The binder, an antibody Fv, covered a largely helical face of a bacterial DUF3820 family protein. This surface included a hydrophobic patch, exposed glutamates and a short loop at the end of a helix. All structures and binding effects described here were computed, and none was measured.

Target sequence: MQQPNPEILKELVIAQMPFGKYKGRILCDLPAYYLEWFAAKGFPEGKLGMQLATLYEIKTNGLGEILEGLKKLR

Starting binder: VH: EVQLVQSGAEVKKPGASVKVSCKASGYTFKAITIHWVRQAPGQGLEWIGGILPILGLTKYRRKFQGRVTMTADTSTSTVYMELSSLRSEDTAVYYCTRTNRKLEGLAFAYWGQGTLVTVSS VL: DVQVTQSPSSLSASVGDRVTITCRSSQSILDGDGKTYFSWYLHKPGKAPQLLIYGVSNRLSGVPDRFSGSGSGTDFTLTISSLQPEDFATYYCLQSDIKTYTFGQGTKVEIK

Here is the predicted structure of the unmutated complex.
Amino acid sequence: MQQPNPEILKELVIAQMPFGKYKGRILCDLPAYYLEWFAAKGFPEGKLGMQLATLYEIKTNGLGEILEGLKKLR
Amino acid sequence: EVQLVQSGAEVKKPGASVKVSCKASGYTFKAITIHWVRQAPGQGLEWIGGILPILGLTKYRRKFQGRVTMTADTSTSTVYMELSSLRSEDTAVYYCTRTNRKLEGLAFAYWGQGTLVTVSS
Amino acid sequence: DVQVTQSPSSLSASVGDRVTITCRSSQSILDGDGKTYFSWYLHKPGKAPQLLIYGVSNRLSGVPDRFSGSGSGTDFTLTISSLQPEDFATYYCLQSDIKTYTFGQGTKVEIK
């Protein structure tokens, strides 16, 4: 059994959006509708796309308590 | 084409554990949550929990907290649901399922074929 | 915990009948995105559940026009306008929210 990778979680609450309407905003603080727009259109390639897809899944599939805890620790 | 293919039927005694697998194909496995739903004989559908494979992040219905463990193997695109301390009321068909991101709302659009788990003495 | 009460638990009907199934949630659909997370499923013995209606009222591609969903707040309805032989099955509603997924108890639709 593999353990969760805590570095991916930590990066979601400190990494910043590198472009677009919300450039500079912490990824976990992006509005839900913006993440939903990416879900419908397609997430970017690479690491950013995976981070945004992960946030989308956390926020929309009942996994959001982890983000609230991580925000308090940053 | 999205497919979810589950392991075969299991017969277990009370107090044992069972581990059901769900192999996914046709999509980017690790970035989409897989959920588990069961139906006991004569009963309705019951959500058990879900796992986001990239993080191994899980959420379980309170009723199952402490008895259920979900894991994922990204190298084989497979999730597992293990239920311990089995009782006769755990006899059910267990389904893995996932949502479709293009559909509004969190609706379960894709389903595995189901795995019958029978718990008998 | 959210509870979803589905009614009736069973009904008998003839081909051509109008069938109405209701679900009532103990809590309104919540939350910051304003979306309503309610869906309907058909389930036949020996097969996996099948999604019919998502987002309260949207038919999944391939689902016949005789199926319609409606509702708001805590009250939701599935209507089959003219029952067909293939529609004899058990139907479930599902309320989804950020924290949990709750099915109604199911409605078995049987031939009269």

Numbering runs sequentially along each chain, not by an antibody scheme. Each round mutated the best design so far, called the parent.

Round 1 made heavy-chain K30H+L52K. K30 in CDR-H1 had rested on target M50, and L52 in CDR-H2 on target E57 and L63. Predicted binding worsened sharply. The variant could not be placed reliably on the target. A charge beside hydrophobic L63 may have been costly, but the mutations were not tested separately.

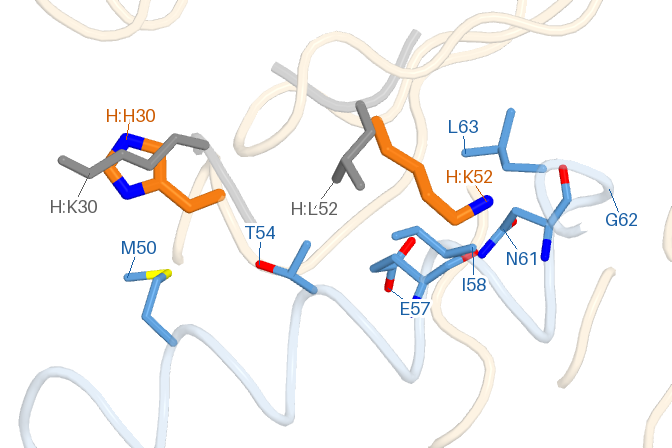
Heavy-chain K30H+L52K laid onto the parent's pose near target M50, E57 and L63, with old side chains gray, new ones orange and target residues blue. These views use one predicted model apiece and draw its polar contacts as dashes; only those that persist from model to model count as bonds in the text.

Round 2 tried light-chain I98Y in CDR-L3, where isoleucine had made a backbone hydrogen bond with target G62. The variant was predicted to far outperform the parent and replaced it. Tyrosine kept that bond, packed against target T60 and hydrogen-bonded to target E36. The longer side chain probably helped by reaching surface that isoleucine had left uncovered.

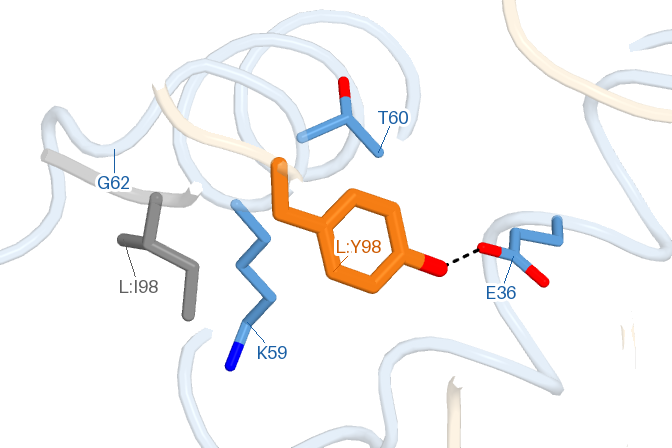
Light-chain I98Y with target E36, T60 and G62.

Round 3 combined heavy-chain R101K + light-chain K35D. R101 in CDR-H3 had lain against target A39, F43 and Y56 and formed a salt bridge with E57, while K35 in CDR-L1 had paired with target E36. This form was modelled to perform far worse than the parent, with no dependable pose. Lysine may have fitted the arginine's site poorly, or aspartate may have repelled E36.

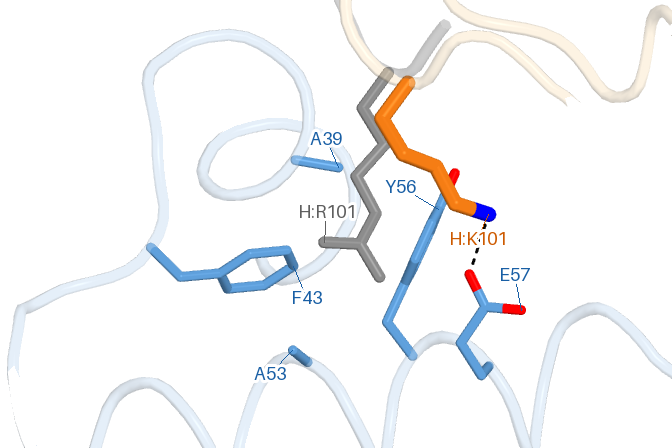
Heavy-chain R101K with target F43, Y56 and E57.

Round 4 introduced heavy-chain L55Y + light-chain K99P. L55 in CDR-H2 had nestled among target I8, L9, T54 and I58, and K99 in CDR-L3 had grazed target T60, N61 and G62. Predicted engagement fell steeply, and no trustworthy complex emerged. Tyrosine could have crowded the hydrophobic patch, or proline could have distorted CDR-L3.

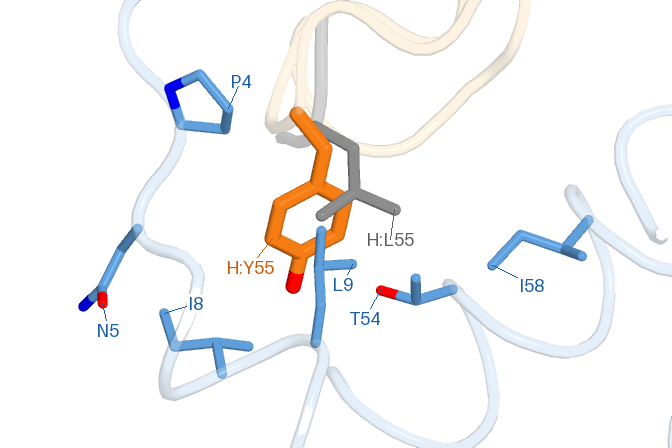
Heavy-chain L55Y with target I8, L9, T54 and I58.

Round 5 made heavy-chain H35L+R101K. H35 in CDR-H1 had lightly touched target N61, and R101 had bridged to target E57. The computed verdict on binding was much worse. Without a reliable pose, the contacts could not show which mutation mattered.

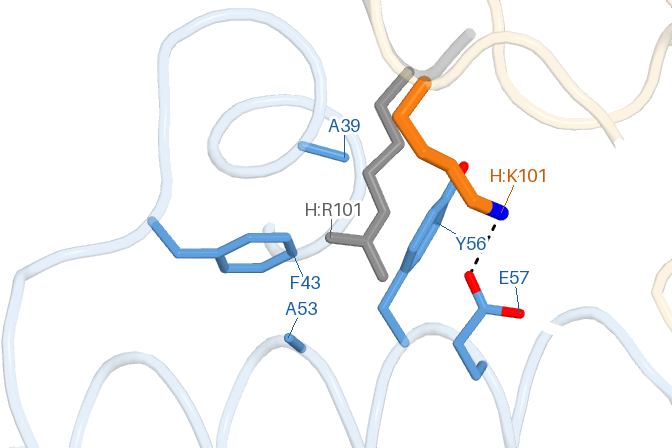
Heavy-chain R101K with target A39, Y56 and E57.

Round 6 paired heavy-chain R101V + light-chain D33N. R101 had spanned target A39, F43, Y56 and E57, while D33 in CDR-L1 had leaned on target Y33, near the like charge of E36. The binder was predicted to underperform the parent badly, and its placement was uncertain. Any relief of repulsion was perhaps outweighed by valine's short reach.

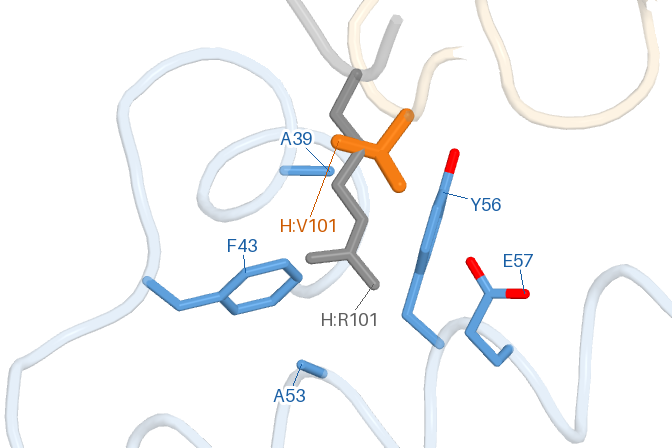
Heavy-chain R101V with target F43, Y56 and E57.

Round 7 tried heavy-chain A31L + light-chain K99Q. A31 in CDR-H1 had skimmed target M50, A53 and E57, and K99 had skimmed target T60 through G62. This form performed better in the prediction and became the parent. L31 added a faint contact with target T54, and Q99 brushed only N61 and G62. These marginal contacts did not explain the gain or assign it to either mutation.

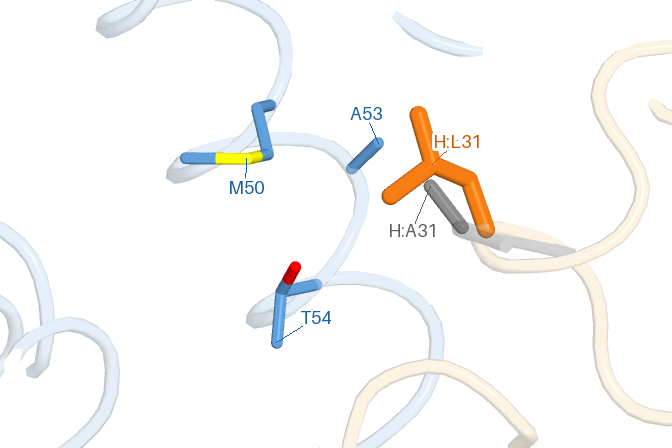
Heavy-chain A31L with target M50, A53 and T54.

Round 8 made heavy-chain R101N alone, replacing the arginine that touched target A39, F43, Y56 and E57. Modelled engagement waned severely, leaving no credible pose. Asparagine, although polar, was probably too short to lie against Y56 and reach E57.

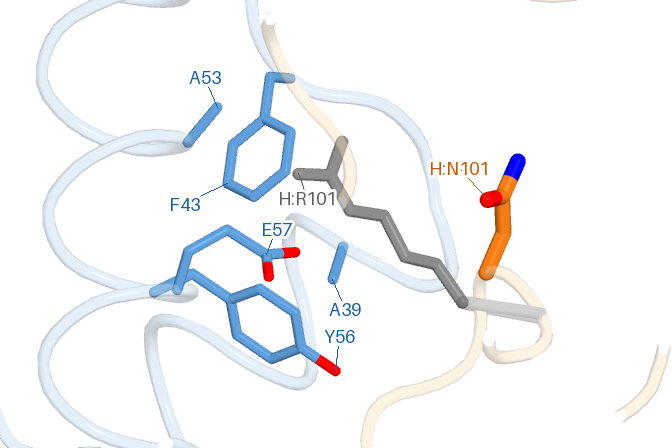
Heavy-chain R101N laid onto the parent's pose near target F43, Y56 and E57.

Round 9 introduced light-chain F38L+Y101R. F38 in CDR-L1 had no consistent target contact, and Y101 in CDR-L3 had hydrogen-bonded to target N61. Predicted binding improved, and both mutations were carried forward. The new arginine kept the N61 bond and added one to the backbone of target T60, while light-chain Y98 gained a backbone bond with N61. Arginine suits the exposed carbonyls at a helix end, which may explain the gain, though L38 could have helped without touching the target.

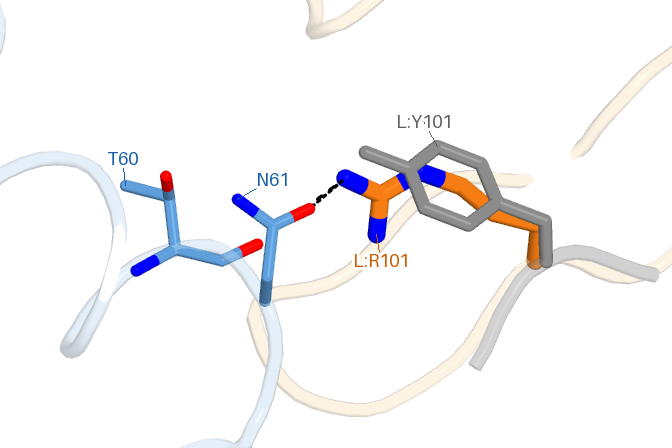
Light-chain Y101R with target T60 and N61.

Round 10 tried light-chain Y98R. Tyrosine had covered target A32, E36 and T60, with hydrogen bonds to E36 and the loop backbone. The binder was predicted to perform like the parent, which was retained. Arginine preserved the backbone bonds and the packing on A32 and T60, and formed a salt bridge with E36, apparently an even trade.

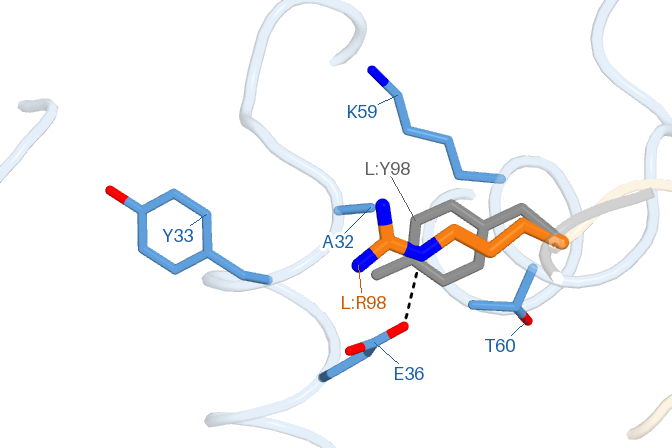
Light-chain Y98R with target A32, E36 and T60.

Round 11 made heavy-chain L31I, where leucine had brushed target M50, A53, T54 and E57. This form was computed to be on a par with the parent and was not kept. Isoleucine made the same light contacts, suggesting that branching mattered little here.

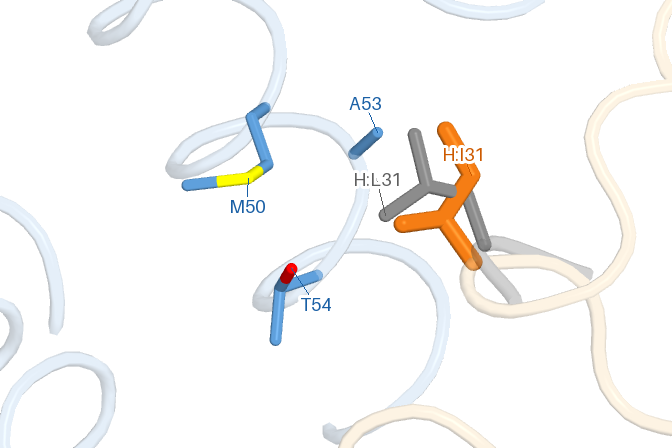
Heavy-chain L31I with target M50, A53 and T54.

Round 12 combined heavy-chain L31V + light-chain Y37W. L31 had sat loosely near target A53, and Y37 in CDR-L1 had hydrogen-bonded to target E36. Expected engagement was about unchanged, so the parent stayed. Valine packed against A53, but tryptophan only grazed E36, and light-chain R101 lost its bond to target T60. Gains and losses may have cancelled.

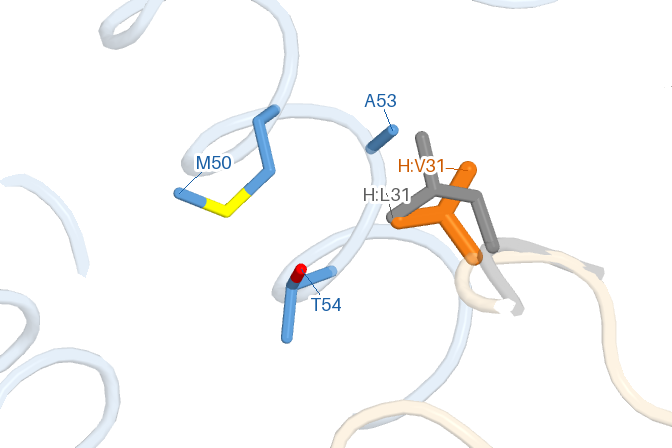
Heavy-chain L31V with target M50, A53 and T54.

Round 13 tried heavy-chain L52T, at the leucine resting on target E57 and L63. Predicted binding worsened. Threonine held on to E57 but lost L63, and heavy-chain I54 and L55 lost their packing against target I8 and T54, respectively. The smaller, more polar residue seemed to loosen CDR-H2 on the hydrophobic patch.

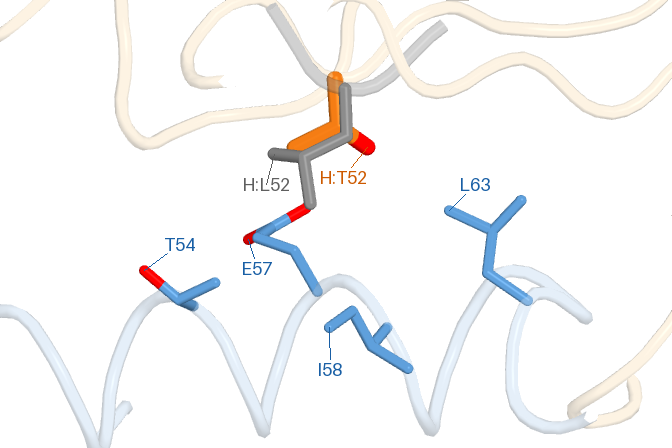
Heavy-chain L52T with target T54, E57 and L63.

Round 14 introduced heavy-chain L31K + light-chain K35N. L31 had lightly touched the target helix bearing E57, and K35 had no stable target contact in this parent. The binder was predicted to fall far short of the parent. Its pose shifted, with K31 lying against E57 and making a backbone hydrogen bond to target N61. Heavy-chain T33 traded its bonds to E57 and N61 for a backbone bond to N61. Lysine may have been drawn toward E57 and disturbed that network, although K35N could have contributed.

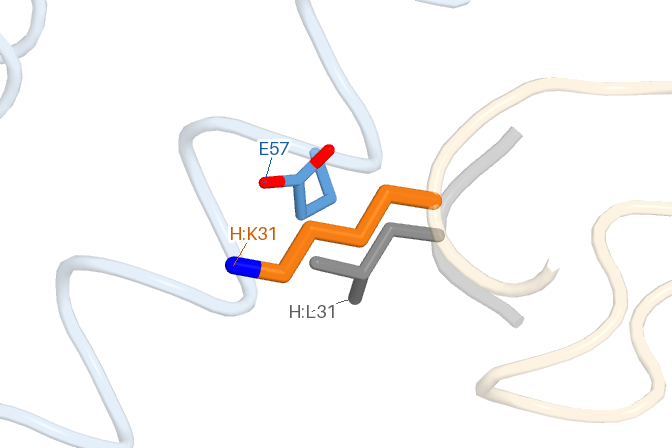
Heavy-chain L31K with target E57, the parent laid onto the variant's pose.

Round 15 made heavy-chain K102L in CDR-H3, where lysine had just reached target A40. The modelled form performed about as well as the parent and was set aside. Leucine packed against A40, but light-chain D33 came close to target E36, possibly an offsetting repulsion.

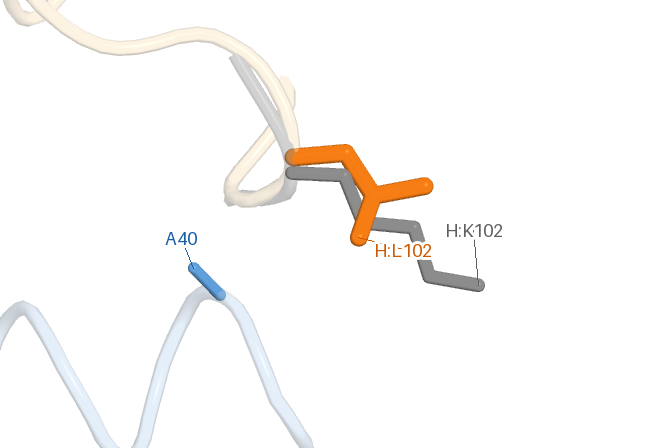
Heavy-chain K102L with target A40.

Round 16 paired heavy-chain R101Q + light-chain Y98F. R101 had contacted target A39, F43, Y56 and E57, and Y98 had contacted target A32, E36, T60 and the loop backbone. Predicted engagement held roughly steady, and the parent remained. Glutamine kept Y56 and hydrogen-bonded to E57, while phenylalanine kept A32, T60 and the G62 backbone bond. This suggested that neither the E57 salt bridge nor the tyrosine hydroxyl was essential in this background.

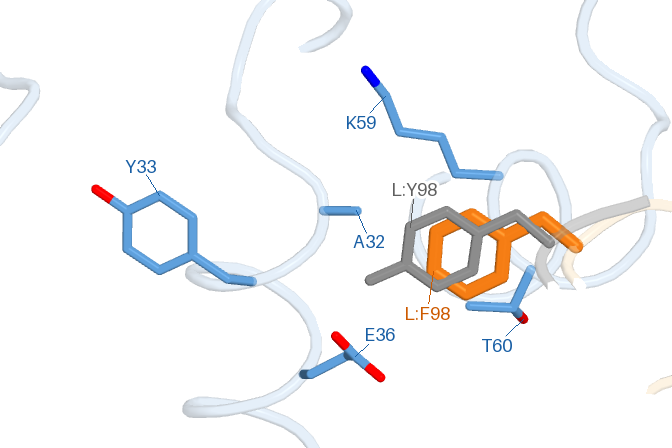
Light-chain Y98F with target A32, E36 and T60.

The best design overall was that of round 9, carrying heavy-chain A31L and light-chain F38L+I98Y+K99Q+Y101R. It was predicted to bind far better than the start, with a confidently modelled interface.

Final binder: VH: EVQLVQSGAEVKKPGASVKVSCKASGYTFKLITIHWVRQAPGQGLEWIGGILPILGLTKYRRKFQGRVTMTADTSTSTVYMELSSLRSEDTAVYYCTRTNRKLEGLAFAYWGQGTLVTVSS VL: DVQVTQSPSSLSASVGDRVTITCRSSQSILDGDGKTYLSWYLHKPGKAPQLLIYGVSNRLSGVPDRFSGSGSGTDFTLTISSLQPEDFATYYCLQSDYQTRTFGQGTKVEIK

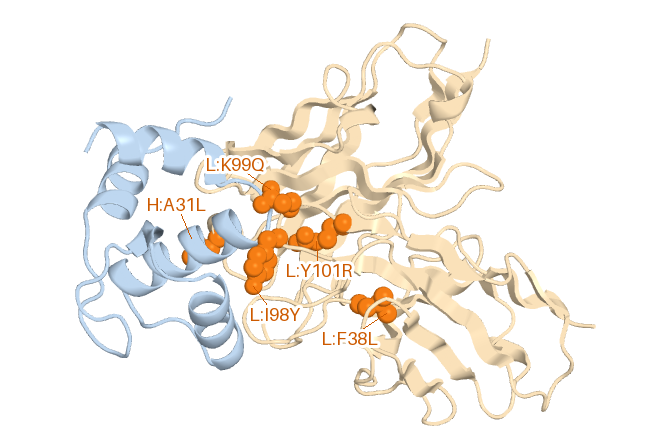
The whole final complex, with the target pale blue, the binder pale orange and side chains that differ from the start as orange spheres.

Against this target, the predictions favored aliphatic residues at heavy-chain 52, 54, 55 and 57, covering target I8, L9, M50, I58, L63 and I66. At the polar center, heavy-chain T33 and H35 supplied hydrogen bonds to target N61, and T33 also held E57. Heavy-chain 101 did best with a side chain able to pack against target Y56 and bond to E57: arginine, or glutamine in the one pairing tried. On the light chain, the predictions favored a large residue at 98 (tyrosine, arginine or phenylalanine) over target A32 and T60, and arginine at 101, tested only with F38L, bonding to T60 and N61. Heavy-chain 31 accepted leucine, isoleucine or valine.

The predictions disfavored threonine at heavy-chain 52 and asparagine at heavy-chain 101. On the weaker evidence of paired mutations, they also argued against lysine at heavy-chain 31, 52 or 101, valine at heavy-chain 101, tyrosine at heavy-chain 55, proline at light-chain 99 and an added negative charge near target E36.